Q: What surface does this minibinder cover on its target, an HTH arsR-type domain-containing protein from Verrucomicrobiota?

Target: MTSITTDRRVEIIKALAHPVRLEIAQSLADGPRCVSDFVEKFGCDMSTVSKHLTLMRKAGWVSCEKKGLQVYYQLSCECLPTFLRCIESIGEDTSACDC

Starting binder: SAEEAISDEILRILKRFLRGIEEGDVDIDDAFDNAMKDLMNVVKKNRGKSKKKLFDALEKAYDRMENKLSEDDEEYVAMVLSYISRILQ

A model of the two together, with the target as the first chain:
Amino acid sequence: MTSITTDRRVEIIKALAHPVRLEIAQSLADGPRCVSDFVEKFGCDMSTVSKHLTLMRKAGWVSCEKKGLQVYYQLSCECLPTFLRCIESIGEDTSACDC
Amino acid sequence: SAEEAISDEILRILKRFLRGIEEGDVDIDDAFDNAMKDLMNVVKKNRGKSKKKLFDALEKAYDRMENKLSEDDEEYVAMVLSYISRILQ
């Protein structure tokens, strides 16, 4: 394993580099969600949603909390919603950082 | 008791689920799909029972596994049970 392939920063960034995972992050900006909320939202298998959530959790983007039989996911990184807004503005060639 | 019998069946399903993933005998997608189908069948077979008894059986099965699970296995089991319990509501 080369030092480039073990760069923690790359693994963290890669955990967001997927359409579903970006939407998960956006949804969690509005508050905690259960796995079933994402299954319903994306219309995909629970195993697919679980893989995405586990990848994001191991990268440190989200955390989970067990409440009885329910598992709620929430953002671990308070800067993520701002980062997503910045990404969305890149292609527009305007300064949108007036938050 | 009926609750204990239901819990025993749930426990067997969950142990089979994790064993399949840990040993690499099945693809993880198939492992989740099989566990979900088996748990839904338990729910369907016990439709005449109160929702509370089904929830209690699920919780009992989870508690019986908790001591021996890795962090990843605990997350996988919690996800499957969370989904099934949400459908029961």

A: It covers a helical face including target Met46, Ser50, Lys51 and Arg57, plus the strands and loop from Lys66 to Tyr73. All structures and binding changes here are computed, not measured. Substituted residues are always the binder's, and the partners they touch are the target's.

Q: What about glutamate in place of Asp29, leucine in place of Tyr76 and lysine in place of Ser82?

A: Asp29 salt-bridges Lys51, Tyr76 grazes Thr54, and Ser82 hydrogen-bonds with Leu69, Gln70 and Val71. The calculation disfavors this step and yields no reliable pose. Lysine may overfill serine's space.

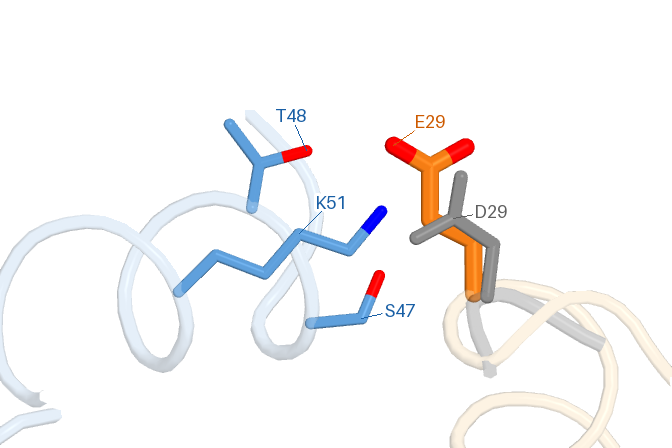
Glutamate (orange) in place of Asp29 (gray), overlaid on the earlier pose, near target Ser47 and Lys51 (blue). Throughout, dashed lines are the polar contacts of just the one model drawn; the description keeps to bonds found in a majority of the models.

Q: And isoleucine in place of Phe55, aspartate in place of Glu59, proline in place of Leu81 and phenylalanine in place of Tyr83?

A: The first three touch or graze Leu69; Tyr83 rests against Ser36, Val39 and Met46. This comes out behind in the prediction, its placement uncertain. Proline may disrupt helix 4.

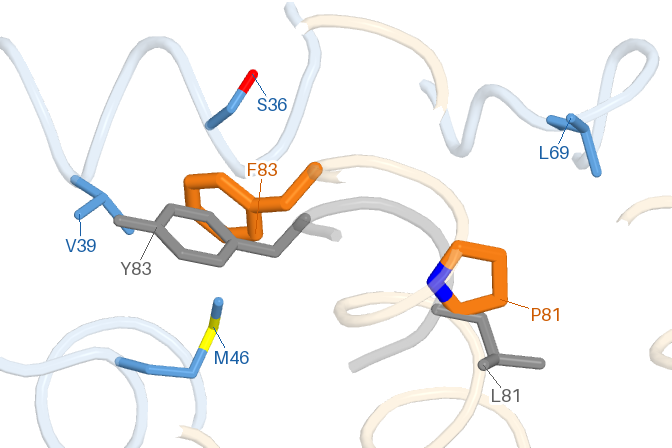
Phe83 and Pro81 substitutions near target Ser36, Met46 and Leu69.

Q: Aspartate in place of Glu75, isoleucine in place of Ala78 and leucine in place of Met79?

A: Glu75 bonds with Arg57 and Tyr73, Ala78 touches Lys66, and Met79 meets Ser50, Leu53 and Tyr73. Binding is less likely by the model, and no clear pose emerges. Aspartate may lack glutamate's reach.

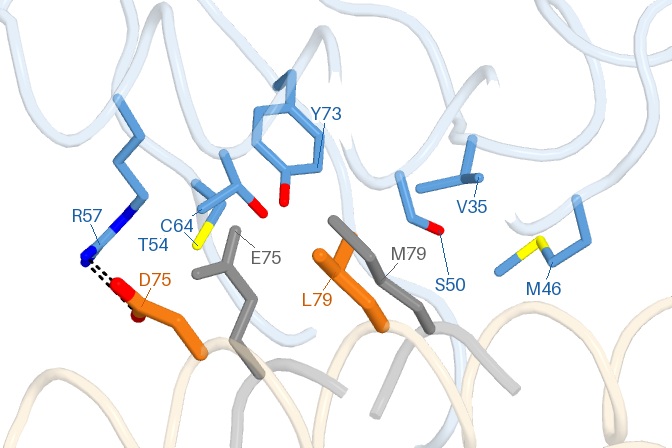
Leu79 and Asp75 substitutions near target Ser50, Arg57 and Tyr73.

Q: How about glutamate in place of Phe55, aspartate in place of Glu74 and asparagine in place of Glu75?

A: Phe55 skims Leu69, Glu74 touches Lys66, and Glu75 pairs with Arg57. Predicted affinity is about unchanged. Asp74 gains a salt bridge to Lys66, perhaps offsetting the bonds lost at position 75. The starting sequence remains the working design.

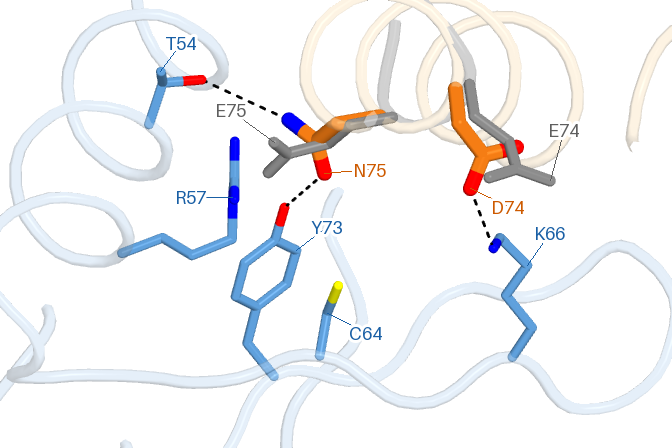
Asn75 and Asp74 substitutions near target Arg57 and Lys66.

Q: Histidine in place of Phe32, glutamine in place of Glu59 and leucine in place of Ser85?

A: Phe32 covers Met46, Ser47 and Ser50; the others touch Leu69, with Ser85 also hydrogen-bonding to Gln70. The step is expected to reduce affinity. Its contacts are uncertain, but histidine may be too polar beside Met46.

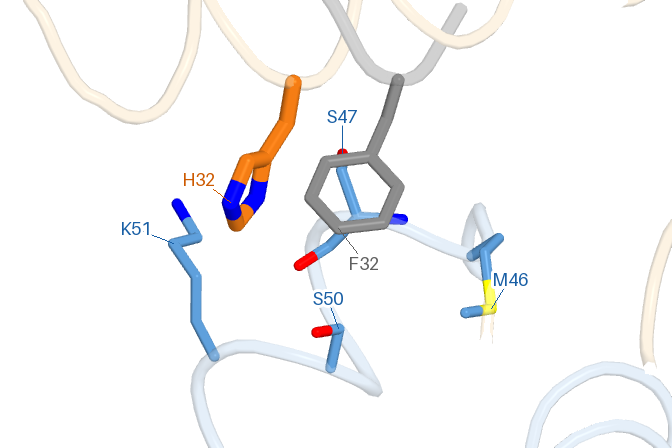
Histidine in place of Phe32, near target Met46 and Ser50.

Q: Asparagine in place of Phe55, glutamine in place of Glu75, proline in place of Ala78 and glutamate in place of Ser85?

A: The originals' partners include Leu69, Arg57, Lys66 and Gln70, respectively. This falls behind in the prediction, without a dependable pose. Glutamine cannot form a salt bridge, and proline probably distorts the helix.

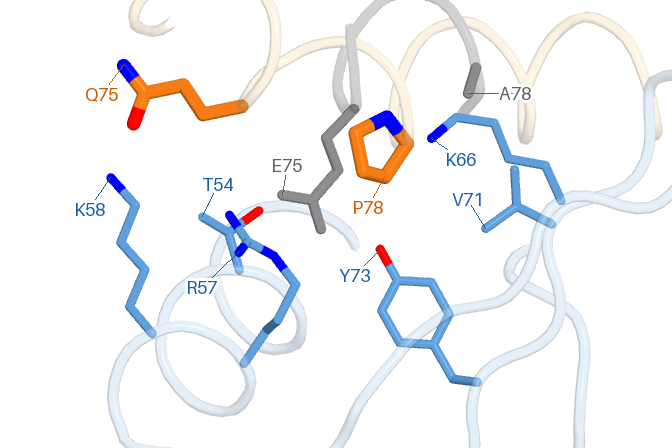
Gln75 and Pro78 substitutions, overlaid on the earlier pose, near target Arg57 and Lys66.

Q: What of aspartate in place of Leu58, with alanine in place of Met79, Val80 and Leu81?

A: Leu58 touches Leu69, which Leu81 grazes; Met79 meets Leu53 and Tyr73, and Val80 meets Met46. The model finds binding less likely and cannot place the binder firmly, plausibly because so much hydrophobic surface disappears.

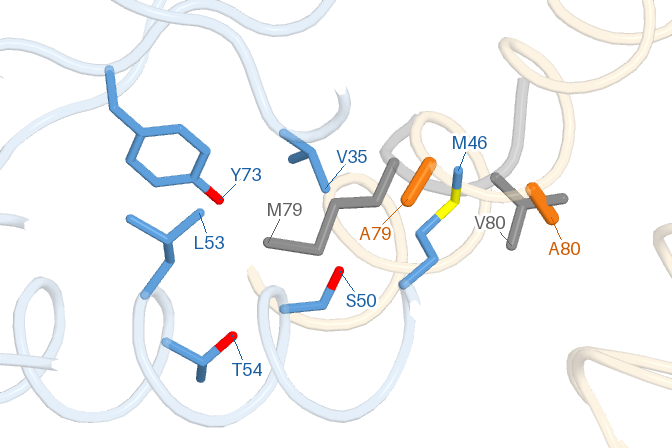
Ala79 and Ala80 substitutions near target Met46, Leu53 and Tyr73.

Q: Leucine in place of Asp29, phenylalanine in place of Ala78 and histidine in place of Ser82?

A: These small residues contact Lys51, Lys66 and the Gln70 region, respectively. The variant is disfavored by the calculation, its pose unresolved. Lost charge pairing and crowding could both contribute.

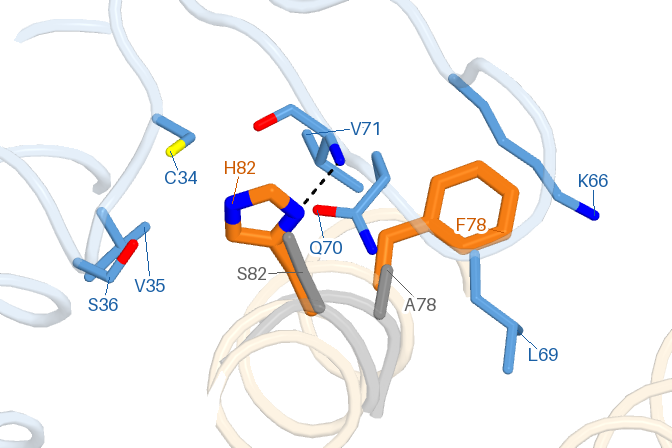
His82 and Phe78 substitutions near target Lys66, Gln70 and Val71.

Q: Histidine in place of Asp29, phenylalanine in place of Glu59 and leucine in place of Arg86?

A: Asp29 pairs with Lys51, Glu59 touches Leu69, and Arg86 bonds with Ser36 and Asp37. Expected affinity drops. No trustworthy structure results, though removing two salt bridges may matter.

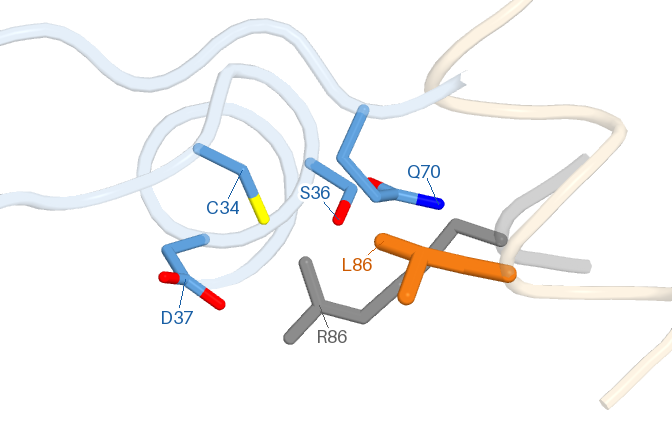
Leucine in place of Arg86, near target Ser36 and Asp37.

Q: And valine in place of Phe55, threonine in place of Asp72 and isoleucine in place of Ser82?

A: Phe55 brushes Leu69, Asp72 salt-bridges Arg57 and Lys58, and Ser82 bonds around Gln70. The prediction puts this behind, with docking uncertain. Losing the charge or the hydroxyl could be responsible.

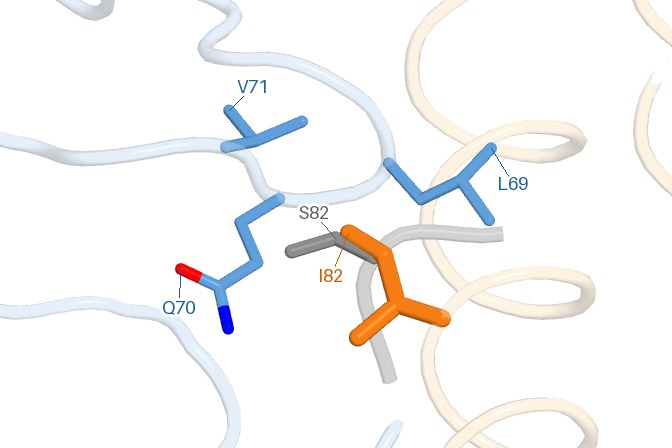
Isoleucine in place of Ser82, near target Gln70 and Val71.

Q: Threonine in place of Phe32, tryptophan in place of Glu71 and glutamine in place of Glu74?

A: Phe32 covers Met46, Glu71 pairs with Arg57, and Glu74 touches Lys66. The calculation disfavors this and settles on no pose. Smaller threonine and fewer acids may match this surface poorly.

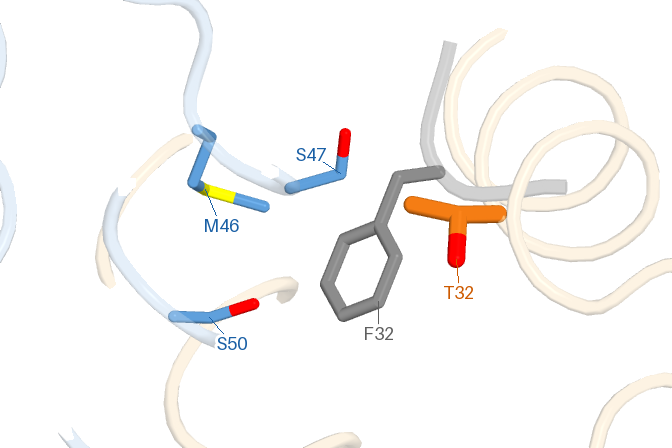
Threonine in place of Phe32, near target Met46, Ser47 and Ser50.

Q: What about lysine in place of Glu59, tryptophan in place of Tyr62 and isoleucine in place of Tyr76?

A: The originals touch Leu69, Lys66 and, faintly, Thr54. This comes out about level in the prediction and is not kept. Lys59 and Trp62 retain those partners, suggesting tolerant positions; Ile76 makes no lasting contact, while binder Glu66 gains a salt bridge to target Lys66.

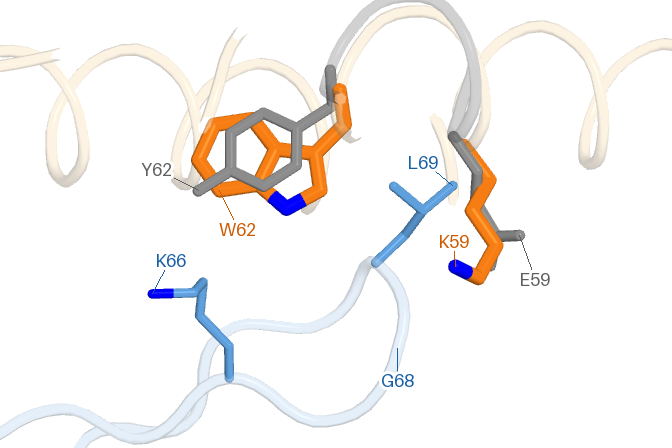
Trp62 and Lys59 substitutions near target Lys66 and Leu69.

Q: Phenylalanine in place of Leu58, aspartate in place of Glu71, lysine in place of Leu81 and methionine in place of Arg86?

A: Both leucines border Leu69; Glu71 pairs with Arg57, and Arg86 with Asp37. Modelled binding weakens, with no credible pose to explain why.

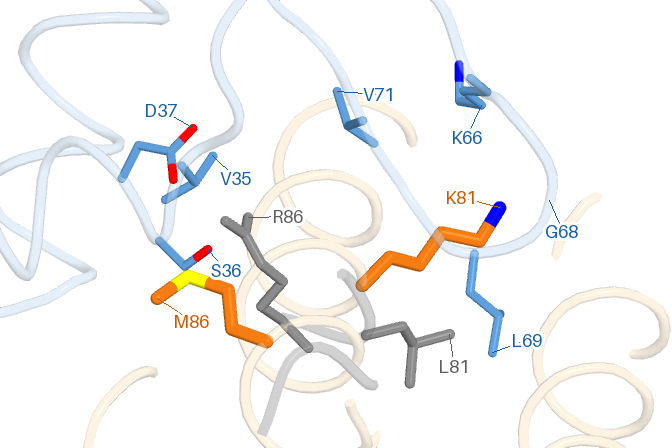
Met86 and Lys81 substitutions, overlaid on the earlier pose, near target Asp37 and Leu69.

Q: Aspartate in place of both Ala78 and Ser82, alanine in place of Ser85 and asparagine in place of Arg86?

A: Ala78 touches Lys66, both serines hydrogen-bond to Gln70, and Arg86 engages Ser36 and Asp37. This is expected to reduce affinity. The arrangement is unclear, but the bonds around Gln70 may suffer.

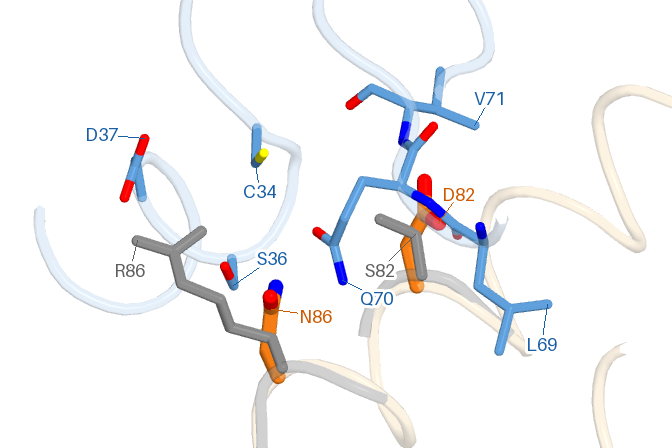
Asn86 and Asp82 substitutions, overlaid on the earlier pose, near target Ser36 and Gln70.

Q: Leucine in place of both Ile28 and Met79, tyrosine in place of Phe32 and serine in place of Arg86?

A: Ile28 touches Lys51; Met79 meets Ser50, Leu53 and Tyr73; Phe32 covers Met46, Ser47 and Ser50; Arg86 engages Ser36 and Asp37. This comes out far ahead in the prediction and becomes the working design.

Leu28 and Tyr32 keep their partners, while Leu79 trades Leu53 for Val35. Ser86 gives up the salt bridge but hydrogen-bonds to Ser36 and Gln70, and binder Glu75 gains a hydrogen bond to Thr54. Helix 4 may sit more snugly, though no single substitution can take the credit, and Leu79 also appears in an earlier, disfavored step.

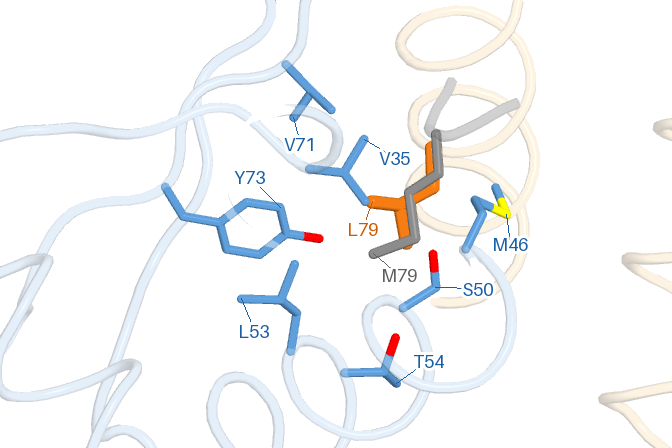
Leucine in place of Met79, near target Val35, Ser50 and Tyr73.

Q: From there, histidine in place of Asp29, Ser82 and Gln89?

A: Asp29 pairs with Lys51, Ser82 hydrogen-bonds to Gln70 and Val71, and Gln89 grazes Gln70. The calculation strongly disfavors this. His29 exchanges the salt bridge for a hydrogen bond to Asp45. His82 reaches Val35 and Ser36 but loses the Val71 backbone bond, and binder Leu79 leaves Tyr73. The larger ring may displace the helix.

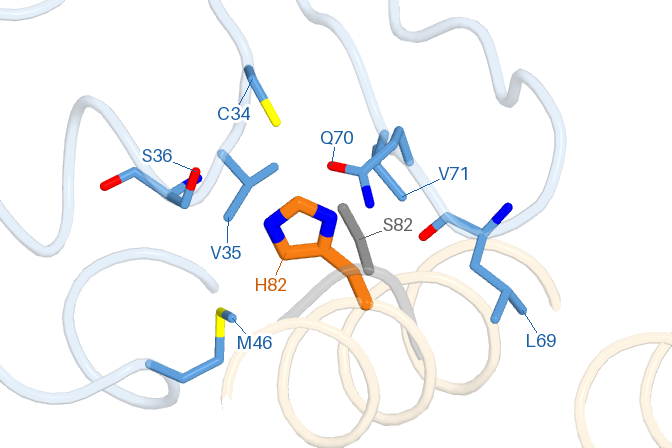
Histidine in place of Ser82, near target Ser36, Gln70 and Val71.

Q: Lysine in place of Asp29, tyrosine in place of Asp33, asparagine in place of Glu75 and leucine in place of Tyr83?

A: Asp29 pairs with Lys51; Asp33 skims Ser47; Glu75 bonds with Thr54, Arg57 and Tyr73; Tyr83 meets Ser36, Val39 and Met46. Binding is far less likely, by the model. Lys29 switches to Asp45, Tyr33 finds no stable partner, Asn75 only brushes Arg57, and Leu83 loses Val39. The new salt bridge apparently cannot repay those losses.

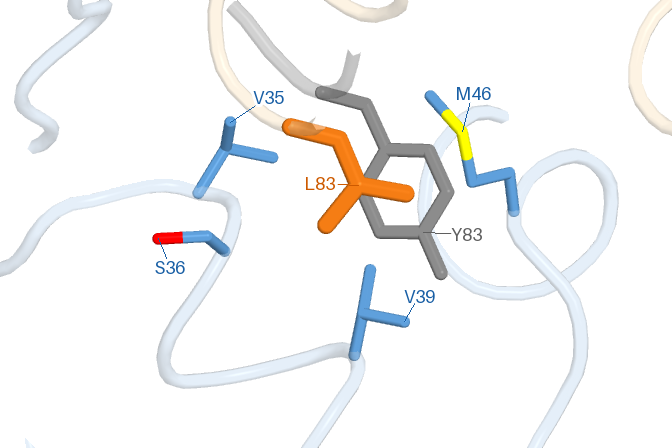
Leucine in place of Tyr83, near target Ser36, Val39 and Met46.

Q: Arginine in place of both Lys37 and Glu74, and aspartate in place of Ala78?

A: In the working design only Ala78 has a steady partner, Val71. The step is favored by the calculation and kept. Asp78 still touches Val71 and neither arginine engages the target, so the contacts do not explain the gain.

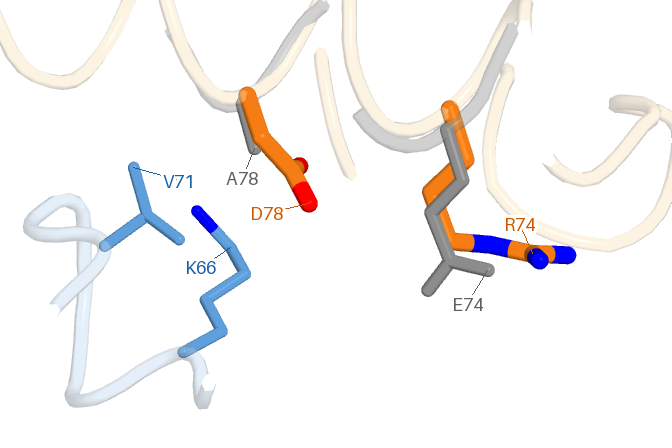
Asp78 and Arg74 substitutions near target Lys66 and Val71.

Q: Which design leads overall?

A: The one carrying Leu28, Tyr32, Arg37, Arg74, Asp78, Leu79 and Ser86, far ahead of the start in the prediction: SAEEAISDEILRILKRFLRGIEEGDVDLDDAYDNAMRDLMNVVKKNRGKSKKKLFDALEKAYDRMENKLSEDDREYVDLVLSYISSILQ

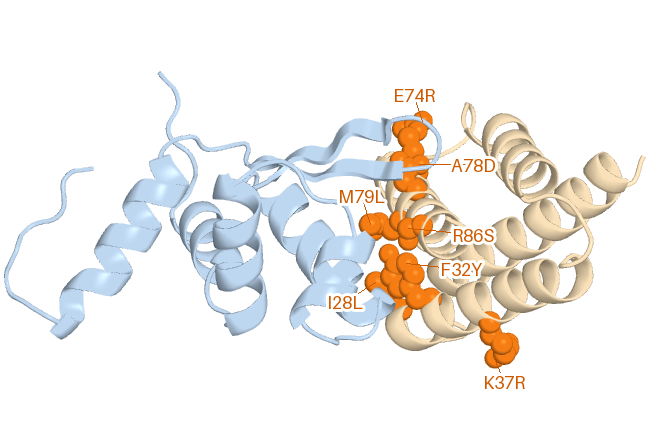
The final complex, with the target pale blue, the binder pale orange and substituted side chains as orange spheres.

Q: What does this target want from a binder?

A: The predictions favor a hydrophobic and aromatic center: binder Tyr32, Val80 and Tyr83 around target Met46, and binder Leu79 against Val35 and Tyr73. Around it they favor acids facing the target's positive charges, with Asp29 at Lys51 and Glu71, Asp72 and Glu75 at Arg57, although Glu75's loss is tolerated in one combination. Small hydrogen-bonding serines at binder positions 82, 85 and 86 suit the region around target Gln70.

Because the substitutions come in groups, individual effects remain inferences. Still, every step replacing Asp29 or Ser82 is disfavored, and the predictions also argue against prolines in helix 4 and against stripping its hydrophobic side chains.